The target was a bacterial inorganic diphosphatase with the sequence: MKPDLTSFLGQTVRVIVDRPLGSVHPRHADLVYPVNYGEVPGTVSGDGQPIDAYLLGWDVPMSGAEGVATAVIVRLDDREDKLAVVPPGSHWPDEEIMKAVWFQERYFRVRLLR

The starting minibinder had the sequence: QRPLTPDQERQIAELVRKFRENARELARNGVDLSFAAPELAMTDEELRAEFRRDRDIARILVRRGRALVRELNQ

A model of the two together, with the target as the first chain:
């Protein structure tokens, strides 16, 4: 049973970046991260590790940021969902979120919850 | 930090099994396996540890392998 992430929606969360924007996966050169990707400290996802989050709207590599959890990225065919975190006050329609995360989410069946 | 449940461990083992199964089928048919060369060099114990650490890559590799096997059957 995977955790319900909808309680984060609208809240400010802190994300620690594991894969900075522009970084390449250490073992898979064709997996380049066009956005900052990391985890929300102190949380537990369905795989027992902290919840992963995309930082969308920061256009430079970051070590971390605080932002608003604007969407849950529900992976229908996986045990863990992700958060989309954006700068406060920014506008992110579903289509723009999906474009930003498609580099990785294209391998999963995904829906957004707002 | 938190240990995985038995169900979560079983899911990791299943990902390893599917990865190996796809790799064997592709190798049997002479398909290039460079997309997964690092993981193919690991023991099963190492691969379970790695898939435990990086679930996104585990799922991606299994899906890429499956897609290539399906192409063989076309």
């Amino acid at each position: 049973m995977k955790p319900d992430l909808t309680s984060f929606l609208g809240q400010t969360v802190r994300v620690i970046v594991d894969r900075p924007l522009g970084s390449v996966h250490p073992r898979h050169a064709d997996l380049v991260y066009p956005v900052n990707y990391g985890e929300v400290p102190g949380t537990v996802s369905g795989d027992g590790q902290p919840i992963d989050a995309y930082l969308l709207g920061w256009d430079v590599p970051m070590s971390g940021a605080e932002g608003v959890a604007t969407a849950v990225i529900v992976r229908l065919d996986d045990r863990e969902d992700k958060l989309a975190v954006v700068p406060p006050g920014s506008h992110w329609p579903d289509e723009e979120i999906m474009k930003a995360v498609w580099f990785q989410e294209r391998y999963f069946r995904v829906r957004l919850l707002r | 930090q938190r240990p995985l449940t038995p169900d979560q461990e079983r899911q990791i083992a299943e990902l390893v099994r599917k990865f190996r199964e796809n790799a064997r089928e592709l190798a049997r048919n002479g398909v290039d396996l460079s997309f997964a060369a690092p993981e193919l060099a690991m023991t099963d114990e190492e691969l379970r540890a790695e898939f435990r650490r990086d679930r996104d890559i585990a799922r991606i590799l299994v899906r890429r392998g499956r897609a290539l096997v399906r192409e063989l059957n076309q």

All structures here were modelled, and every effect on binding is a prediction drawn from them, not a measurement.

## Candidate 1

Binder Arg2, a loop residue that grazed target Val44 and Gly48, was mutated to Leu. The variant was predicted to bind about as avidly as the starting design, which was retained. Leu2 made no lasting contact, suggesting a peripheral position.

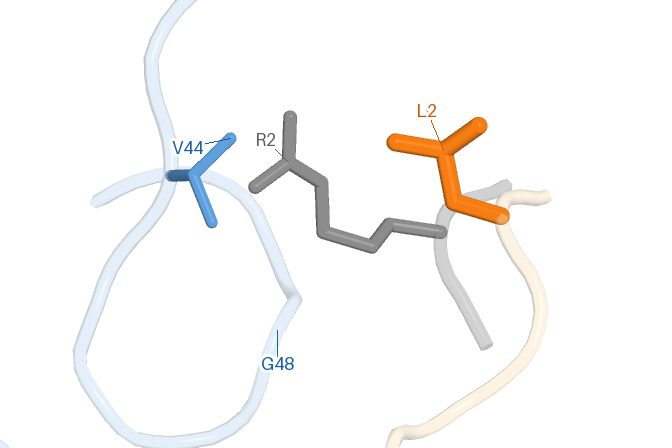
Arg2 to Leu, with the old side chain in gray, the new one in orange, and target Val44 and Gly48 in blue. These views use one predicted model apiece and draw its polar contacts as dashes; the description keeps to bonds found in a majority of the models.

## Candidate 2

Gln11 to Met in helix 1 was paired with Arg64 to Lys in helix 4. Gln11 had hydrogen-bonded to target Arg79, while Arg64 had formed a salt bridge with target Asp30 and rested against Tyr107. The computed verdict was a roughly equivalent binder, and neither mutation was kept. Met11 touched Arg79 without the hydrogen bond, and Lys64 preserved both contacts, probably because it too is long and positive.

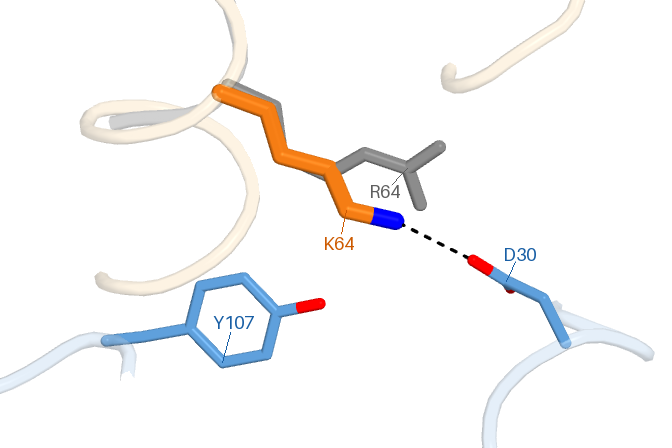
Arg64 to Lys beside target Asp30 and Tyr107.

## Candidate 3

Asp56 in helix 4 was mutated to Glu. It had formed salt bridges with target Arg75 and Lys82 and a hydrogen bond with Tyr37, but lay near the target's acidic Asp52 and Glu80. With Glu56 in place, predicted binding rose, making this the best design so far. Glu56 kept both bridges, exchanged Tyr37 for target Gln104 and no longer crowded Glu80. The extra methylene probably positioned the charge better.

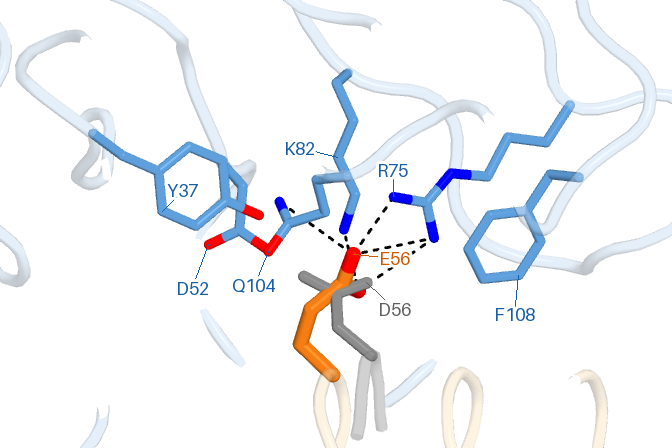
Asp56 to Glu among target Tyr37, Asp52, Arg75, Lys82 and Gln104.

## Candidate 4

Glu56, the partner of target Arg75 and Lys82, was mutated to Gln. Once this was introduced, binding was expected to weaken, so Glu56 stayed. The modelled pose was too uncertain to interpret, although a neutral amide cannot form the salt bridges of a carboxylate.

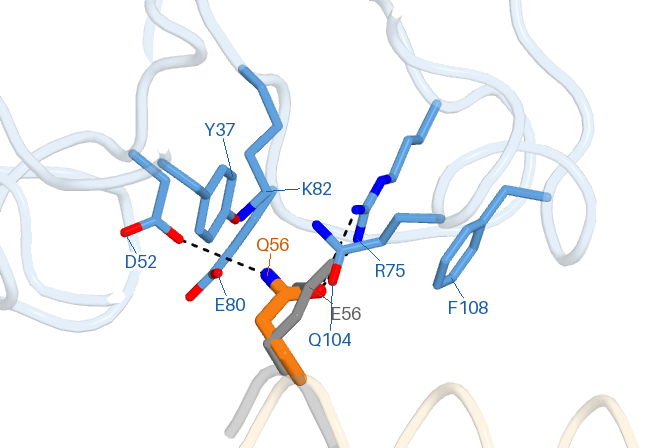
Glu56 to Gln with target Asp52, Arg75, Lys82 and Gln104.

## Candidate 5

Arg63 to Ala and Arg70 to Glu were combined in helix 4. Arg63 had bridged to target Asp77 and leaned on Tyr107 and Phe108, whereas Arg70 had no stable partner. This binder was predicted to bind more avidly than the best design so far, and replaced it. Ala63 still touched both rings, and binder Arg66 took over the Asp77 bridge, although Glu56 lost target Gln104. That handover may have helped, but neither mutation was tested alone.

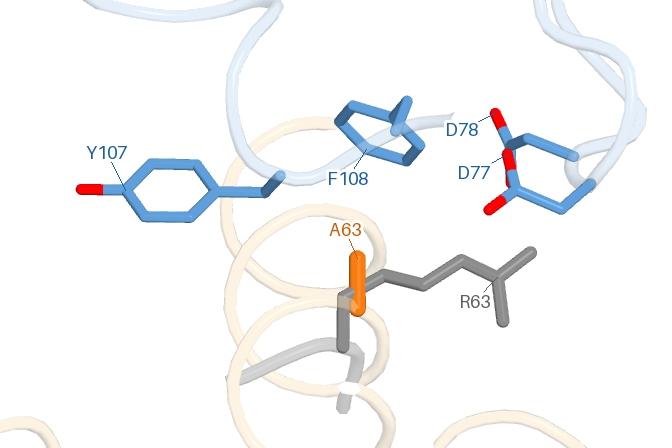
Arg63 to Ala near target Asp77, Asp78, Tyr107 and Phe108.

## Candidate 6

Ile60 in helix 4, nestled against target Gln104, Tyr107 and Phe108, was mutated to Asp. The prediction was a severely impaired binder, and Ile60 was retained. The binder adopted a different pose, with Asp60 meeting target His25, Arg27 and His28. Burying a charge against the aromatic patch was probably too costly.

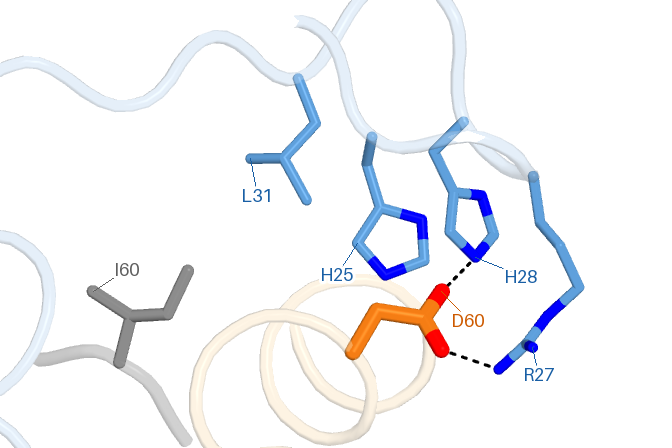
Ile60 to Asp with target His25, Arg27, His28 and Leu31.

## Candidate 7

Arg55 to Lys and Arg64 to Val were made together in helix 4. Arg55 had contacted target Asp47 and Gln49, and Arg64 target Asp30 and Tyr107. With both in place, modelled binding fell, and they were discarded. Lys55 kept its partners and added a salt bridge to Asp47, while Val64 touched only Tyr107. The missing Asp30 bridge was a plausible cause, though not an isolated one.

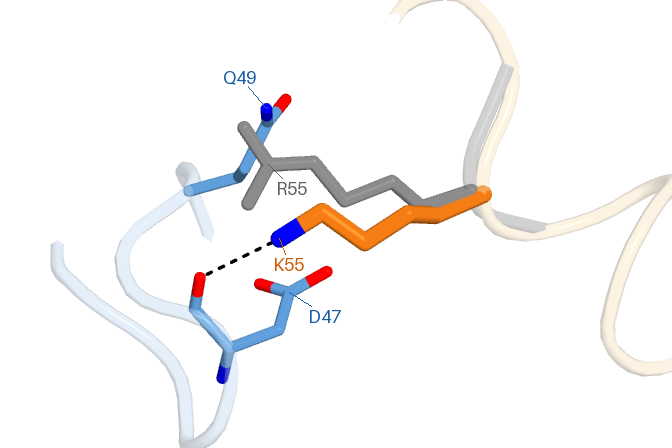
Arg55 to Lys beside target Asp47 and Gln49.

## Candidate 8

Glu39 in helix 2, hydrogen-bonded to target His28, was mutated to Lys. Introducing it was predicted to weaken binding, so Glu39 remained. Lys39 lost the hydrogen bond and only brushed target Arg27, whose positive charge probably suits an acidic neighbour better.

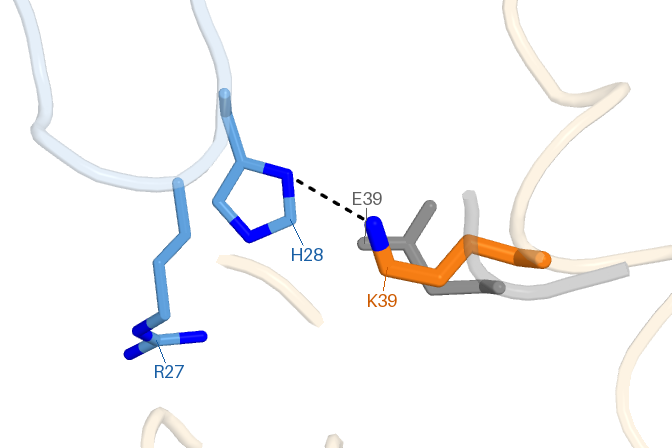
Glu39 to Lys near target Arg27 and His28.

## Candidate 9

Phe35, a loop residue whose backbone hydrogen-bonded to target His28, was mutated to Tyr. The variant was expected to bind about as avidly as the best design so far, and was not adopted. Tyr35 made the same bond, which presumably depended little on the ring's added hydroxyl.

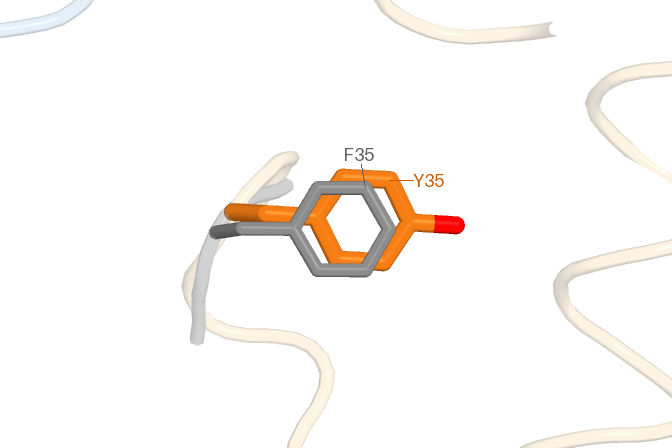
Phe35 to Tyr, with no target residue close enough to draw.

## Candidate 10

Ala67 in helix 4, which had no persistent target contact, was mutated to Asn. The computed verdict was a greatly improved binder, which became the best design so far. Asn67 hydrogen-bonded to the backbone of target Tyr107, something a methyl group cannot do, and probably anchored this part of the helix. Elsewhere, binder Glu39, Met42 and Glu56 gained contacts with target His28, Arg27 and Gln104, respectively.

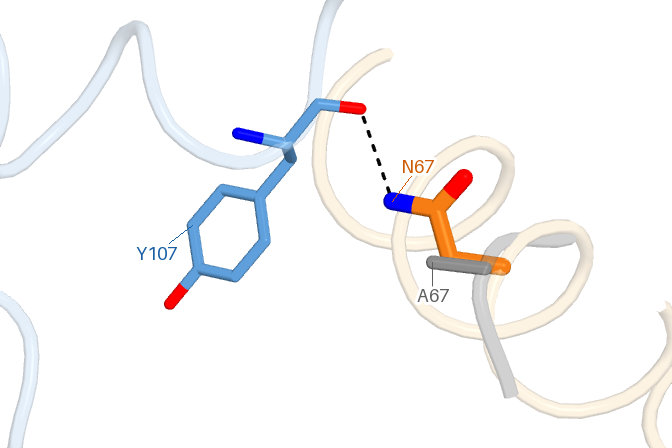
Ala67 to Asn beside target Tyr107.

## Candidate 11

Glu39, now bridging to target Arg27 as well as bonding to His28, was mutated to Leu. With Leu39 in place, predicted binding fell sharply, and the mutation was dropped. Leucine lay against His28 but made neither polar interaction, and binder Phe35, Pro38 and Met42 lost their hold on the same target loop. The carboxylate seemed to organise this whole patch.

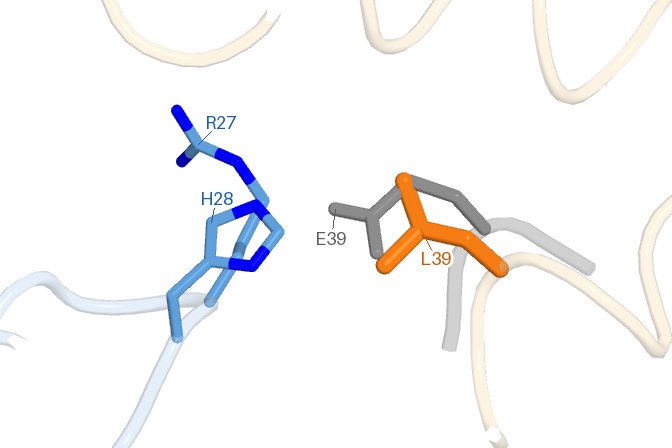
Glu39 to Leu near target Arg27 and His28.

## Candidate 12

Glu50 in helix 3, which lay against target Arg27 in a salt bridge, was mutated to Trp. On its introduction, binding was expected to stay about the same, and Glu50 was kept. Trp50 covered target His25 and Arg27, while binder Pro38 and Glu39 lost their Arg27 contacts. The broad ring may have offset the lost charge pairing.

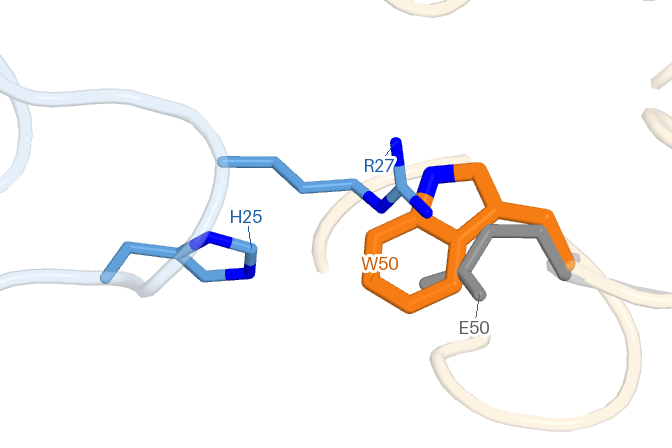
Glu50 to Trp beside target His25 and Arg27.

## Candidate 13

Glu56, engaged with target Arg75, Lys82 and Gln104, was mutated to Pro. This binder was predicted to bind less avidly than the best design so far, and was set aside. Pro56 only skimmed target Tyr37 and Asp52. Loss of the salt bridges was the likely cause, consistent with the glutamine result.

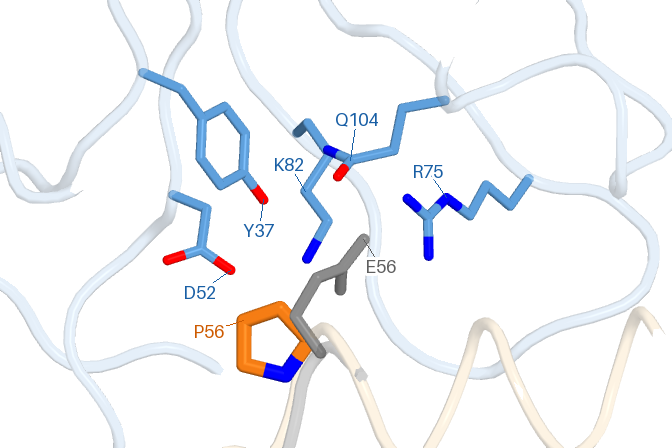
Glu56 to Pro among target Tyr37, Asp52, Arg75, Lys82 and Gln104.

## Candidate 14

Glu50 to Tyr was combined with Arg64 to Trp, replacing residues that had bridged to target Arg27 and Asp30, respectively. The prediction was an impaired binder, and neither mutation was carried forward. Tyr50 still touched Arg27 and Trp64 touched target Tyr107, but both bridges disappeared. Because position 50 had tolerated a ring, Trp64 seemed the likelier cause, though the pairing left this open.

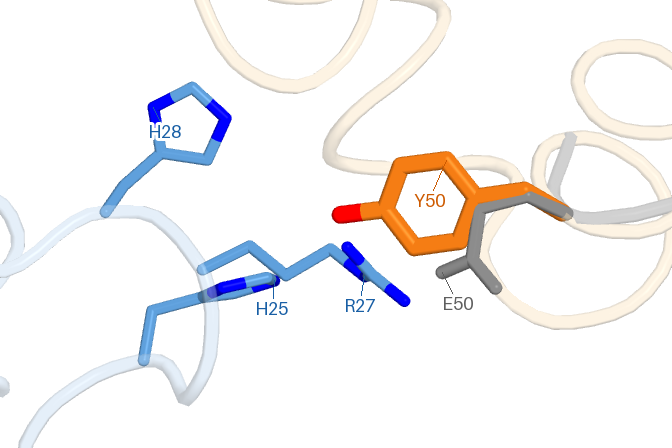
Glu50 to Tyr near target His25, Arg27 and His28.

## Candidate 15

Glu50, paired with target Arg27, was mutated to Lys. With the charge reversed, computed binding dropped steeply, so Glu50 stayed. The binder moved to another pose, where Lys50 lay near the similarly charged target Arg106. Repulsion from Arg27 may have disfavoured the original arrangement.

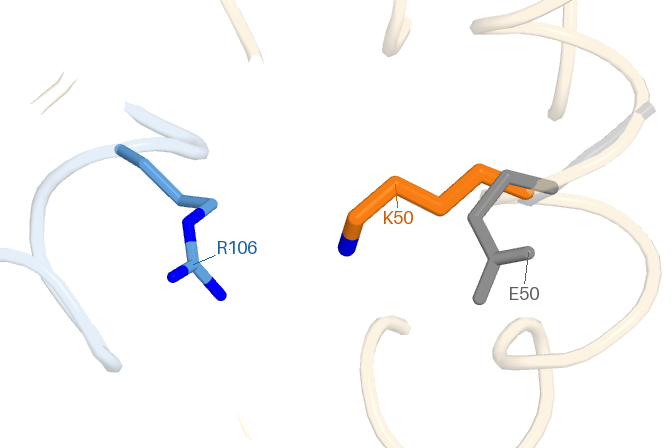
Glu50 to Lys with target Arg106.

## Candidate 16

Ala63 to Val accompanied Arg66 to Asn in helix 4. Ala63 had touched target Tyr107 and Phe108, while Arg66 had bridged to target Asp77 and bonded to the Tyr107 backbone. Introducing the pair was predicted to weaken binding greatly, and it was rejected. Val63 kept only Phe108, and Asn66 had no stable partner. Valine's branching, asparagine's shorter and uncharged side chain, or both could have been responsible.

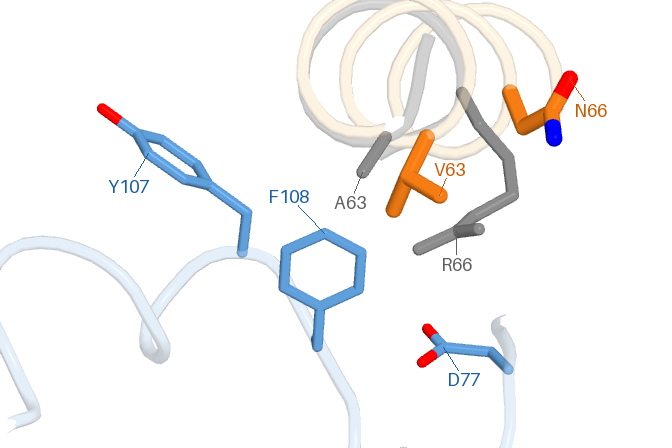
Ala63 to Val and Arg66 to Asn near target Asp77, Tyr107 and Phe108.

## Candidate 17

Asp7 in helix 1, which made no regular target contact, was mutated to His. The variant was expected to bind about as avidly as the best design so far, which stood. His7 likewise found no partner, and the packing lost at binder Gln11, Glu39 and Met42 apparently mattered little.

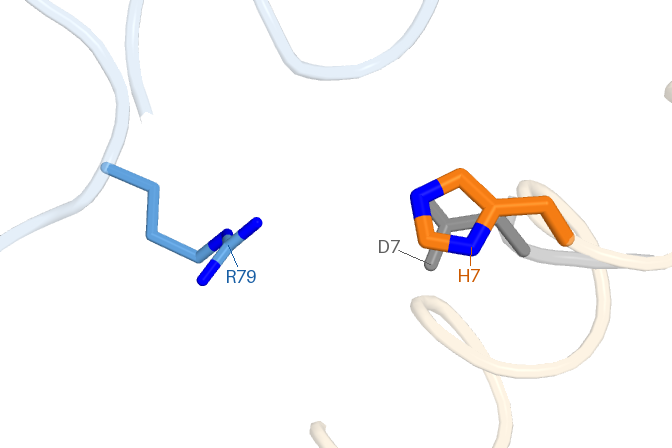
Asp7 to His with target Arg79.

## Candidate 18

Gln11 to Ala was paired with Arg64 to Leu. Gln11 had rested on target Arg79, and Arg64 had engaged target Asp30 and Tyr107. The modelled verdict was an impaired binder, and neither mutation was kept. Ala11 lost its contact, and Leu64 retained only Tyr107. The absent Asp30 bridge was again a possible cause, but Ala11 may have contributed.

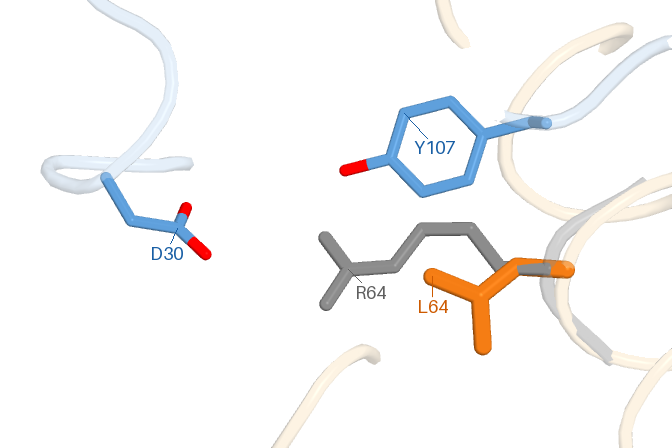
Arg64 to Leu beside target Asp30 and Tyr107.

## What the predictions favoured

The best design overall was candidate 10, which carried Asp56 to Glu, Arg63 to Ala, Ala67 to Asn and Arg70 to Glu. It had a confidently modelled interface and was predicted to bind far better than the start.

Its sequence was: QRPLTPDQERQIAELVRKFRENARELARNGVDLSFAAPELAMTDEELRAEFRRDREIARILVARGRNLVEELNQ

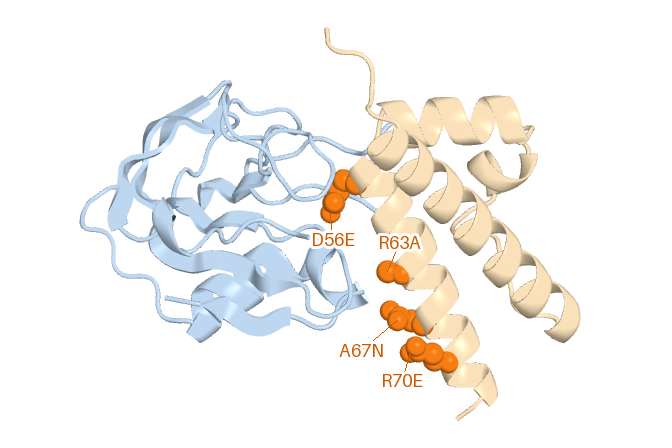
The final complex, with the target in pale blue, the binder in pale orange and the side chains that differ from the start as orange spheres.

Helix 4 carried most of the interface. There the predictions favoured an acid at position 56, preferably Glu, facing target Arg75 and Lys82. They also favoured hydrophobic Ile60 against target Tyr107 and Phe108, and Asn67 bonded to the Tyr107 backbone. Paired mutations more tentatively supported a small residue at 63 and positive side chains at 64 and 66, opposite target Asp30 and Asp77. Binder Arg55 and Arg59 met further target acids, though neither was varied alone.

At the target loop bearing Arg27 and His28, the predictions favoured Glu at binder position 39 and accepted Glu or Trp at 50. The mutations tried at 2, 7 and 35 made little difference. The changes to avoid, on this computed evidence, were removing the acid at 39 or 56, placing an acid at 60, making 50 positive and, probably, making 64 hydrophobic.